Scientist: The target is an RNA polymerase sigma-70 region 2 domain-containing protein from Eubacteriales.

Target sequence: MTDDEKIIDMFFERSEQGIRELDMKYGKICHNLSYNIVNNRQDAEECVNDAYLGAWNAIPPVRPNPLLAYIVKIVRNISLKIYWRKEAAKRSGHYKIALEEIEGCIADRKTVEDEIEARELARIIAGF

Starting minibinder: SPYTLAELLAMRETVRREYHAADARYLAGEKTPEMIARLDGLIDDMITVLSWRVQVEEEEAAQ

Folding the sequences together gives this model.
Amino acid sequence: MTDDEKIIDMFFERSEQGIRELDMKYGKICHNLSYNIVNNRQDAEECVNDAYLGAWNAIPPVRPNPLLAYIVKIVRNISLKIYWRKEAAKRSGHYKIALEEIEGCIADRKTVEDEIEARELARIIAGF
Amino acid sequence: SPYTLAELLAMRETVRREYHAADARYLAGEKTPEMIARLDGLIDDMITVLSWRVQVEEEEAAQ
Repeated sequence: MTDDEKIIDMFFERSEQGIRELDMKYGKICHNLSYNIVNNRQDAEECVNDAYLGAWNAIPPVRPNPLLAYIVKIVRNISLKIYWRKEAAKRSGHYKIALEEIEGCIADRKTVEDEIEARELARIIAGF
Repeated sequence: SPYTLAELLAMRETVRREYHAADARYLAGEKTPEMIARLDGLIDDMITVLSWRVQVEEEEAAQ
């Protein structure tokens, strides 16, 4: 995958390839995080695309490090705004995503397929 | 990367402990704007720590 510094260089050069490289590298993490917040595939896609536009407008001159932290924080903030807009009838002051869901999205890069494979492996190990 | 994997593991455990302690206070009734900001900041800290771990793991895989 493309190095983060090279992706940022593409943004500085105003090359739209930088957005495509960002999406190829971190798009699954961004989309999964947004989906966990908004629970709607189309809204999650819109949130992630809005985050890329935000990064495009901030870079240059911002040179974020780590790039993943930068983009994930933007995705989360946009996704929370959408969530609270739709939940206008609820007046709770705190979003309830557990820390473990953040950890799952970033640290484990899990998919449904990965979770199924991990459970099947655990069954095999336990049967010995 | 300014951190080793061992340092990032220790940082992750610290953030996890502080988050759960703050969350317990929040659930017990301390629902102040300051506590909400603290919980949100701890989430931001976890995002940062995990993002450095991804970067370090990529650097090690490229060797």

All the structures and outcomes here come from computational prediction, so real binding may differ.

What does the binder replacement S51R do to the interaction with the target?

Colleague: It is predicted to loosen it severely. S51, on the binder's second helix, nestles against the target's P66, L68 and A69 and forms a hydrogen bond with the backbone of A69. With arginine there, the complex has no reliable modelled arrangement. I infer that the space is too tight for such a long, charged side chain. The starting design remains the incumbent, the best so far.

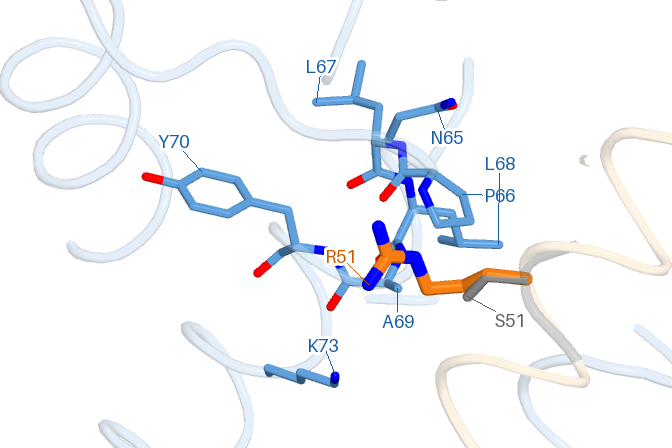
S51R overlaid on the earlier design's pose near target P66, L68 and A69, with the old side chain in gray, the new one in orange and target residues in blue. Only one of the repeated predictions is pictured each time, with dashes for its possible hydrogen bonds; the text follows the consensus of the predictions, so the two can differ.

Scientist: How does R12W change affinity for the target?

Colleague: It probably leaves the predicted affinity about the same, so the incumbent stays. R12, on the binder's first helix, lies against the target's E103 and forms a salt bridge with it. Tryptophan keeps the touch but cannot pair with the charge. Elsewhere, binder D23 gains a salt bridge with target K96, while binder M46 and L50 lose contact with target E103 and I102, respectively. The gains and losses may cancel.

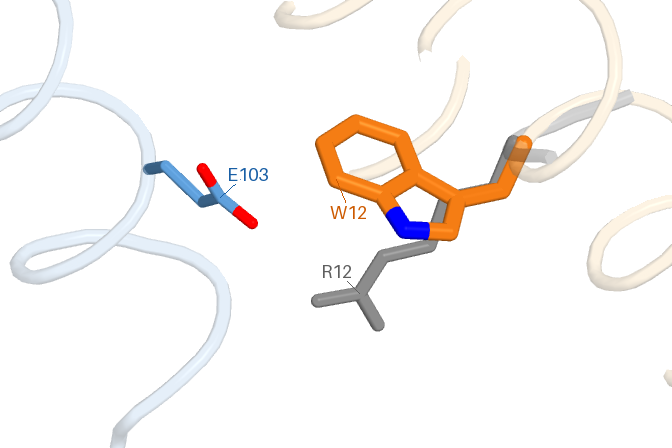
R12W beside target E103, with the old binder overlaid on the new pose.

Scientist: Would the E58K variant bind more weakly than the incumbent, or more strongly?

Colleague: More weakly, the prediction says. E58, toward the end of the binder's second helix, forms a salt bridge with target K25, though it also sits near the like-charged D4. Lysine still rests against K25, but an attraction has become a meeting of positive charges. That apparently outweighs any relief at D4.

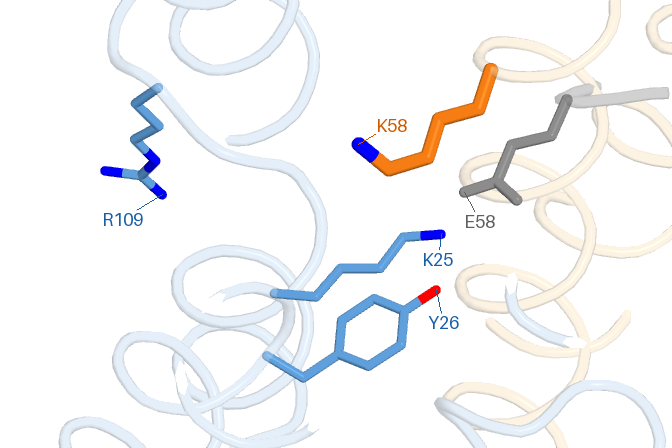
E58K with target K25, Y26 and R109.

Scientist: What does E58S do to the interaction?

Colleague: It loosens the modelled interaction. Serine is short and neutral, and it gives up the bridge to target K25 without making any lasting contact of its own. Binder D23 picks up a salt bridge with target K96, but that doesn't make up the difference. Since both a neutral and a positive residue fall short, the negative charge at 58 seems useful in itself.

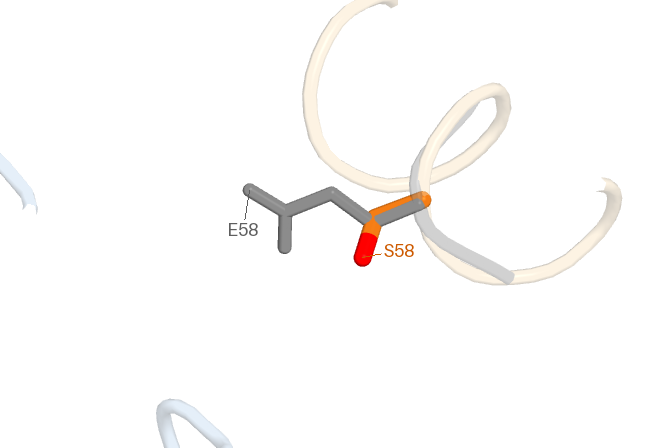
E58S with the old binder overlaid on the new pose and no target residue near enough to draw.

Scientist: How does S51T affect affinity?

Colleague: It is expected to lower it sharply. Serine's close fit against target P66, L68 and A69 gives way to a complex that cannot be placed with confidence. Threonine keeps the hydroxyl and adds only a methyl group, but that makes a branch right next to the backbone. Taken with arginine, this suggests that even a little extra bulk is too much here.

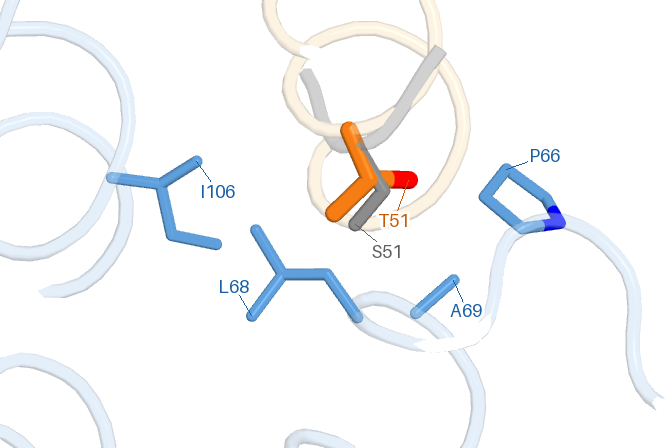
S51T with target P66, L68, A69 and I106.

Scientist: Is Q55E a weaker binder than the incumbent, or a stronger one?

Colleague: Weaker, by the prediction. On the binder's second helix, glutamine only grazes target N65 and P66, and glutamate does the same. Binder Y19 even gains a hydrogen bond to the backbone of target I97. The replacement trades a neutral amide for a negative charge, but the contacts don't explain the decline.

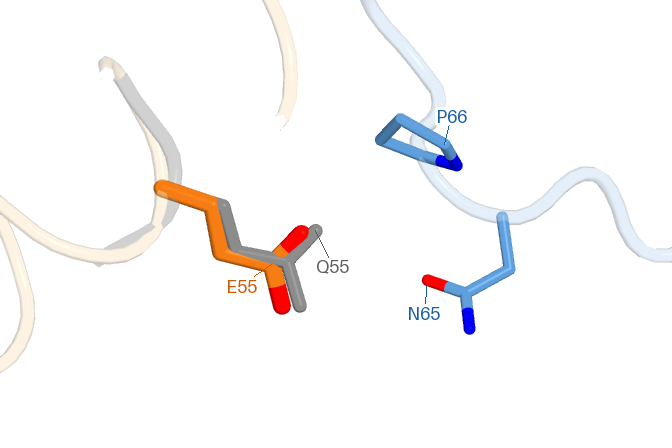
Q55E near target N65 and P66, with the old binder overlaid on the new pose.

Scientist: What happens to the interaction with M46K?

Colleague: It loosens drastically in the prediction. M46, in the middle of the binder's second helix, leans on target L99 and E103. With lysine, no trustworthy binding arrangement emerges. A positive charge might look like a good partner for E103, but methionine also covers the greasy L99, and partly burying a charge there probably costs more than it returns.

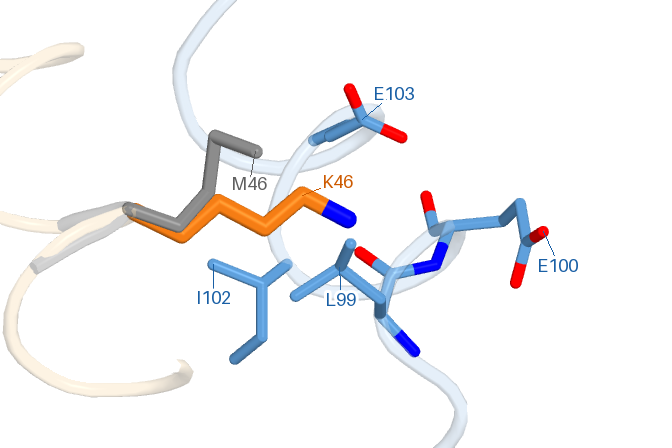
M46K overlaid on the earlier design's pose, with target L99, E100, I102 and E103.

Scientist: How do I36Q, I43R and D44Q together change affinity?

Colleague: They lower the predicted affinity greatly, and the binder's position becomes uncertain. All lie on its second helix. I36 has no regular contact with the target, but I43 sits against target R76, L99 and I102, while D44 touches K73 and forms a salt bridge with R76. Arginine at 43 would bring a positive charge to hydrophobic residues and to another arginine, and glutamine at 44 cannot keep the bridge. Either could hurt, but the blame can't be separated.

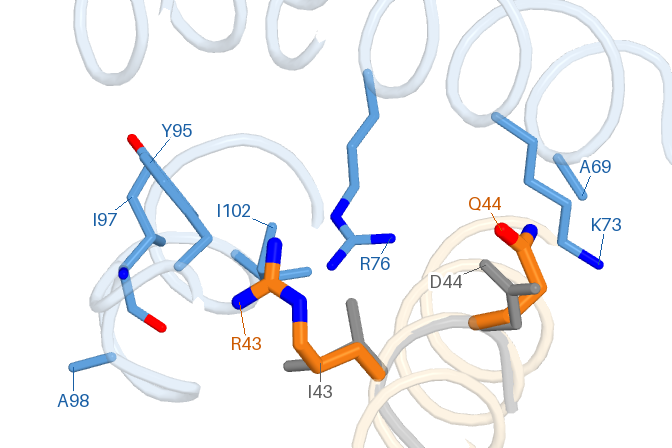
I43R and D44Q overlaid on the earlier design's pose, near target K73, R76 and I102.

Scientist: Would H20R bind more weakly or more strongly?

Colleague: Probably neither; the two are computed to be roughly equal. H20, on the binder's first helix, just brushes target L99 and E100. Arginine could in principle pair with E100, but it settles into no consistent contact. Little seems to be lost or gained, and the starting design is still the incumbent.

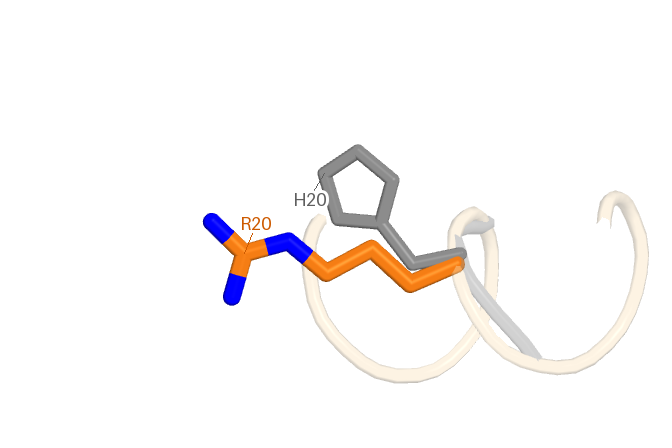
H20R with the old binder overlaid on the new pose and no target residue within drawing range.

Scientist: What does A6E do to the interaction?

Colleague: It is predicted to tighten it, and this design becomes the incumbent. Position 6 is near the start of the binder's first helix, and neither alanine nor glutamate there holds any contact with the target, so the contacts offer no explanation. Glutamate often stabilizes the beginning of a helix, but that is only a guess here.

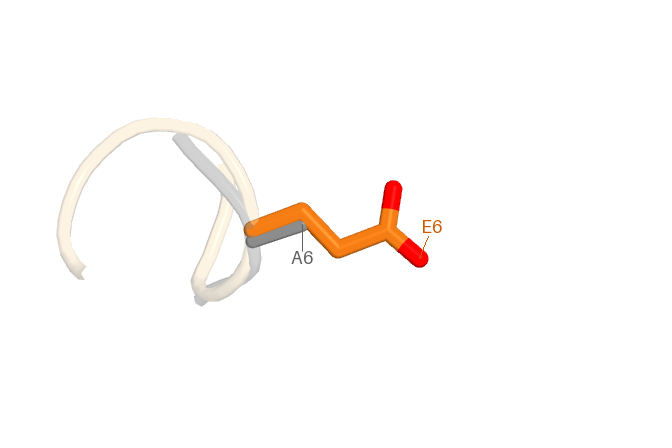
A6E, with no target residue close enough to be shown.

Scientist: With A6E carried forward, how does L50E change affinity?

Colleague: It should lower it substantially, according to the prediction. L50, on the binder's second helix, rests against target E103 and I106. Glutamate still reaches I106, but it places a negative charge beside E103, and binder R12 loses its salt bridge with that residue. The likely trouble is charge repulsion, along with a poorer match for the hydrophobic I106.

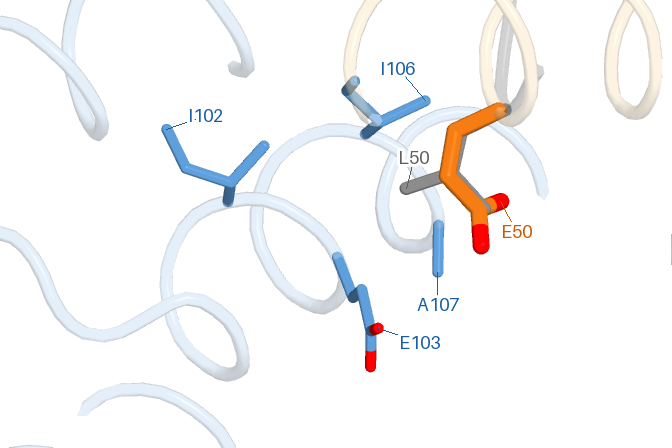
L50E with target I102, E103, I106 and A107.

Scientist: Would a design with R16S, M46K and E57Y bind more weakly than the incumbent, or more strongly?

Colleague: Far more weakly, as modelled, with no dependable fit to the target. In the incumbent, R16 on the first helix touches target L99 and forms a salt bridge with E103, M46 contacts those same residues, and E57 makes no sustained contact. M46K was already damaging alone, so it could account for this, and we learn little about the other replacements.

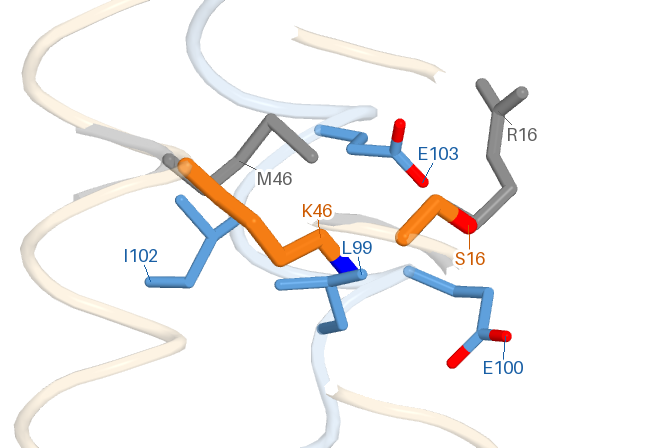
M46K and R16S overlaid on the earlier design's pose, with target L99, E100, I102 and E103.

Scientist: What does M35I do to the interaction?

Colleague: Nothing notable; the predicted interaction holds. Position 35 lies early in the binder's second helix, and neither methionine nor isoleucine engages the target from there. Exchanging hydrophobic residues away from the contact surface seems tolerated, but it isn't carried forward.

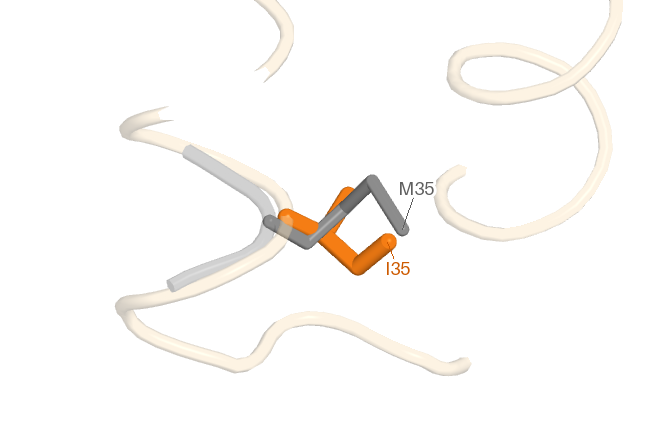
M35I, with no target residue near enough to appear.

Scientist: How do R12K, Y19V and S51V together affect affinity?

Colleague: They cut the expected affinity sharply, and the prediction can't settle on where the binder sits. In the incumbent, R12 pairs with target E103, Y19 lies against L99, and S51 fits against P66, L68 and A69. Lysine keeps the charge at 12, while valine shortens the reach at 19. Valine at 51 is branched like threonine, which makes it a suspect, though this design doesn't isolate it.

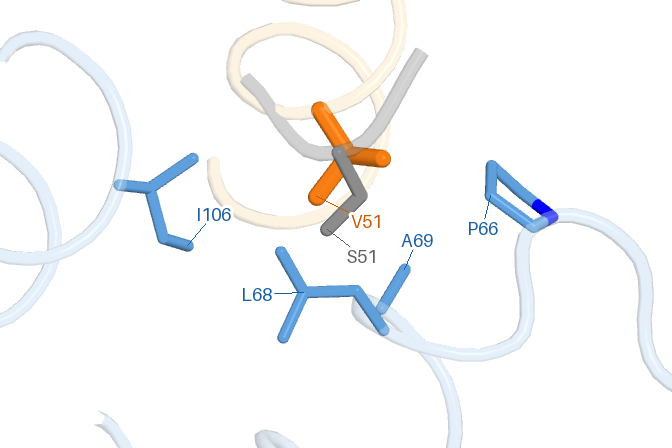
S51V with target P66, L68, A69 and I106.

Scientist: And would S51G bind more weakly or more strongly?

Colleague: More strongly, in the prediction, so it joins A6E in the new incumbent. Glycine gives up serine's hydrogen bond to the backbone of target A69 and only skims P66, L68 and A69. That bond therefore looks dispensable. Every larger residue tried at 51 fares badly, so I infer that room matters most, and removing the side chain may let the helix seat more comfortably.

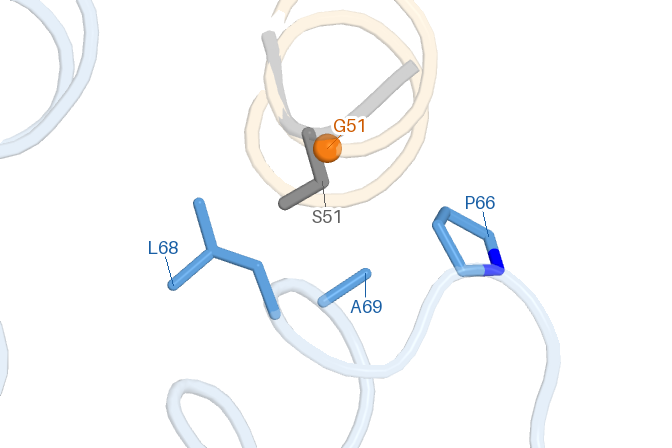
S51G with target P66, L68 and A69.

Scientist: What do R16N, D44N and T48D do to the interaction when added to that design?

Colleague: They tighten the computed interaction, and all are kept. On the binder's second helix, T48's hydrogen bond to target K73 becomes a salt bridge from D48. N44 still touches K73 but loses the bridge to R76. On the first helix, N16 stays against target L99 but lets go of E103, as does binder M46. Moving the negative charge from 44 to 48 may suit K73 better, but no single replacement can take the credit.

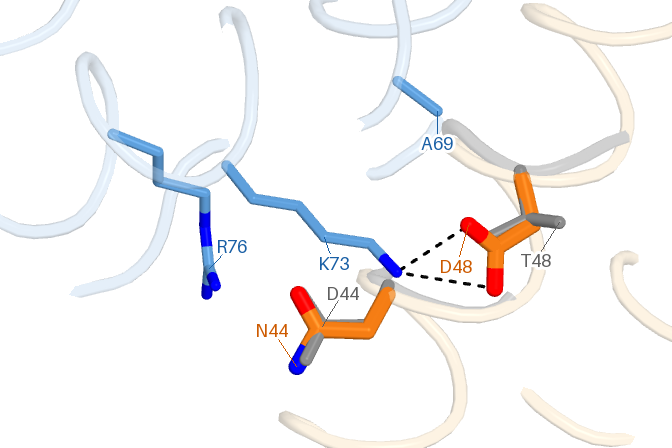
T48D and D44N with target A69, K73 and R76.

Scientist: Which design is best overall?

Colleague: This last one, carrying A6E, R16N, D44N, T48D and S51G. It is predicted to bind far better than the starting design, with a confidently modelled interface.

Final sequence: SPYTLEELLAMRETVNREYHAADARYLAGEKTPEMIARLDGLINDMIDVLGWRVQVEEEEAAQ

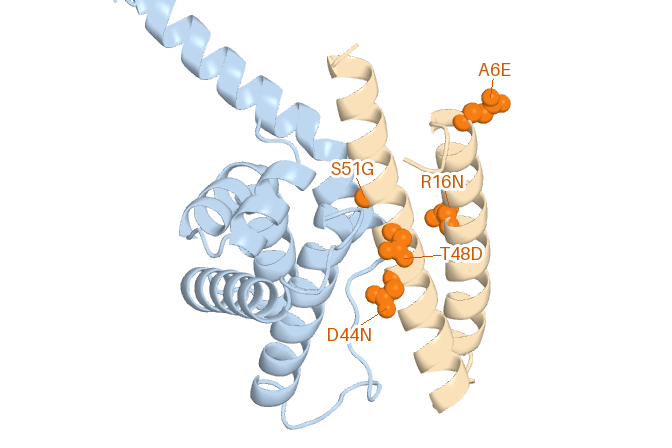
The whole final complex, with the target in pale blue, the binder in pale orange and the side chains that differ from the start as orange spheres.

Scientist: So what does this target want from a binder?

Colleague: The predictions favor a hydrophobic strip along the binder's second helix: I43 and M46 against target L99, I47 against A69 and V72, L50 against I106, W52 against N65 and P66, and V54 against L68. Position 51 should be tiny, with glycine the best of those tried.

Around that strip, they favor acidic binder residues facing the target's positive charges: D23 for K96, D40 for R76, D48 for K73, and E58 for K25 and R109. Binder Y19 and N16 help cover target L99, while binder H20 and Q55 form hydrogen bonds with target E100 and N65. Binder R12 pairs with target E103, though that bridge seems replaceable.

The changes to avoid, by these predictions, are bulk or branching at binder position 51, lysine at 46, glutamate at 50 or 55, and loss of the negative charge at 58.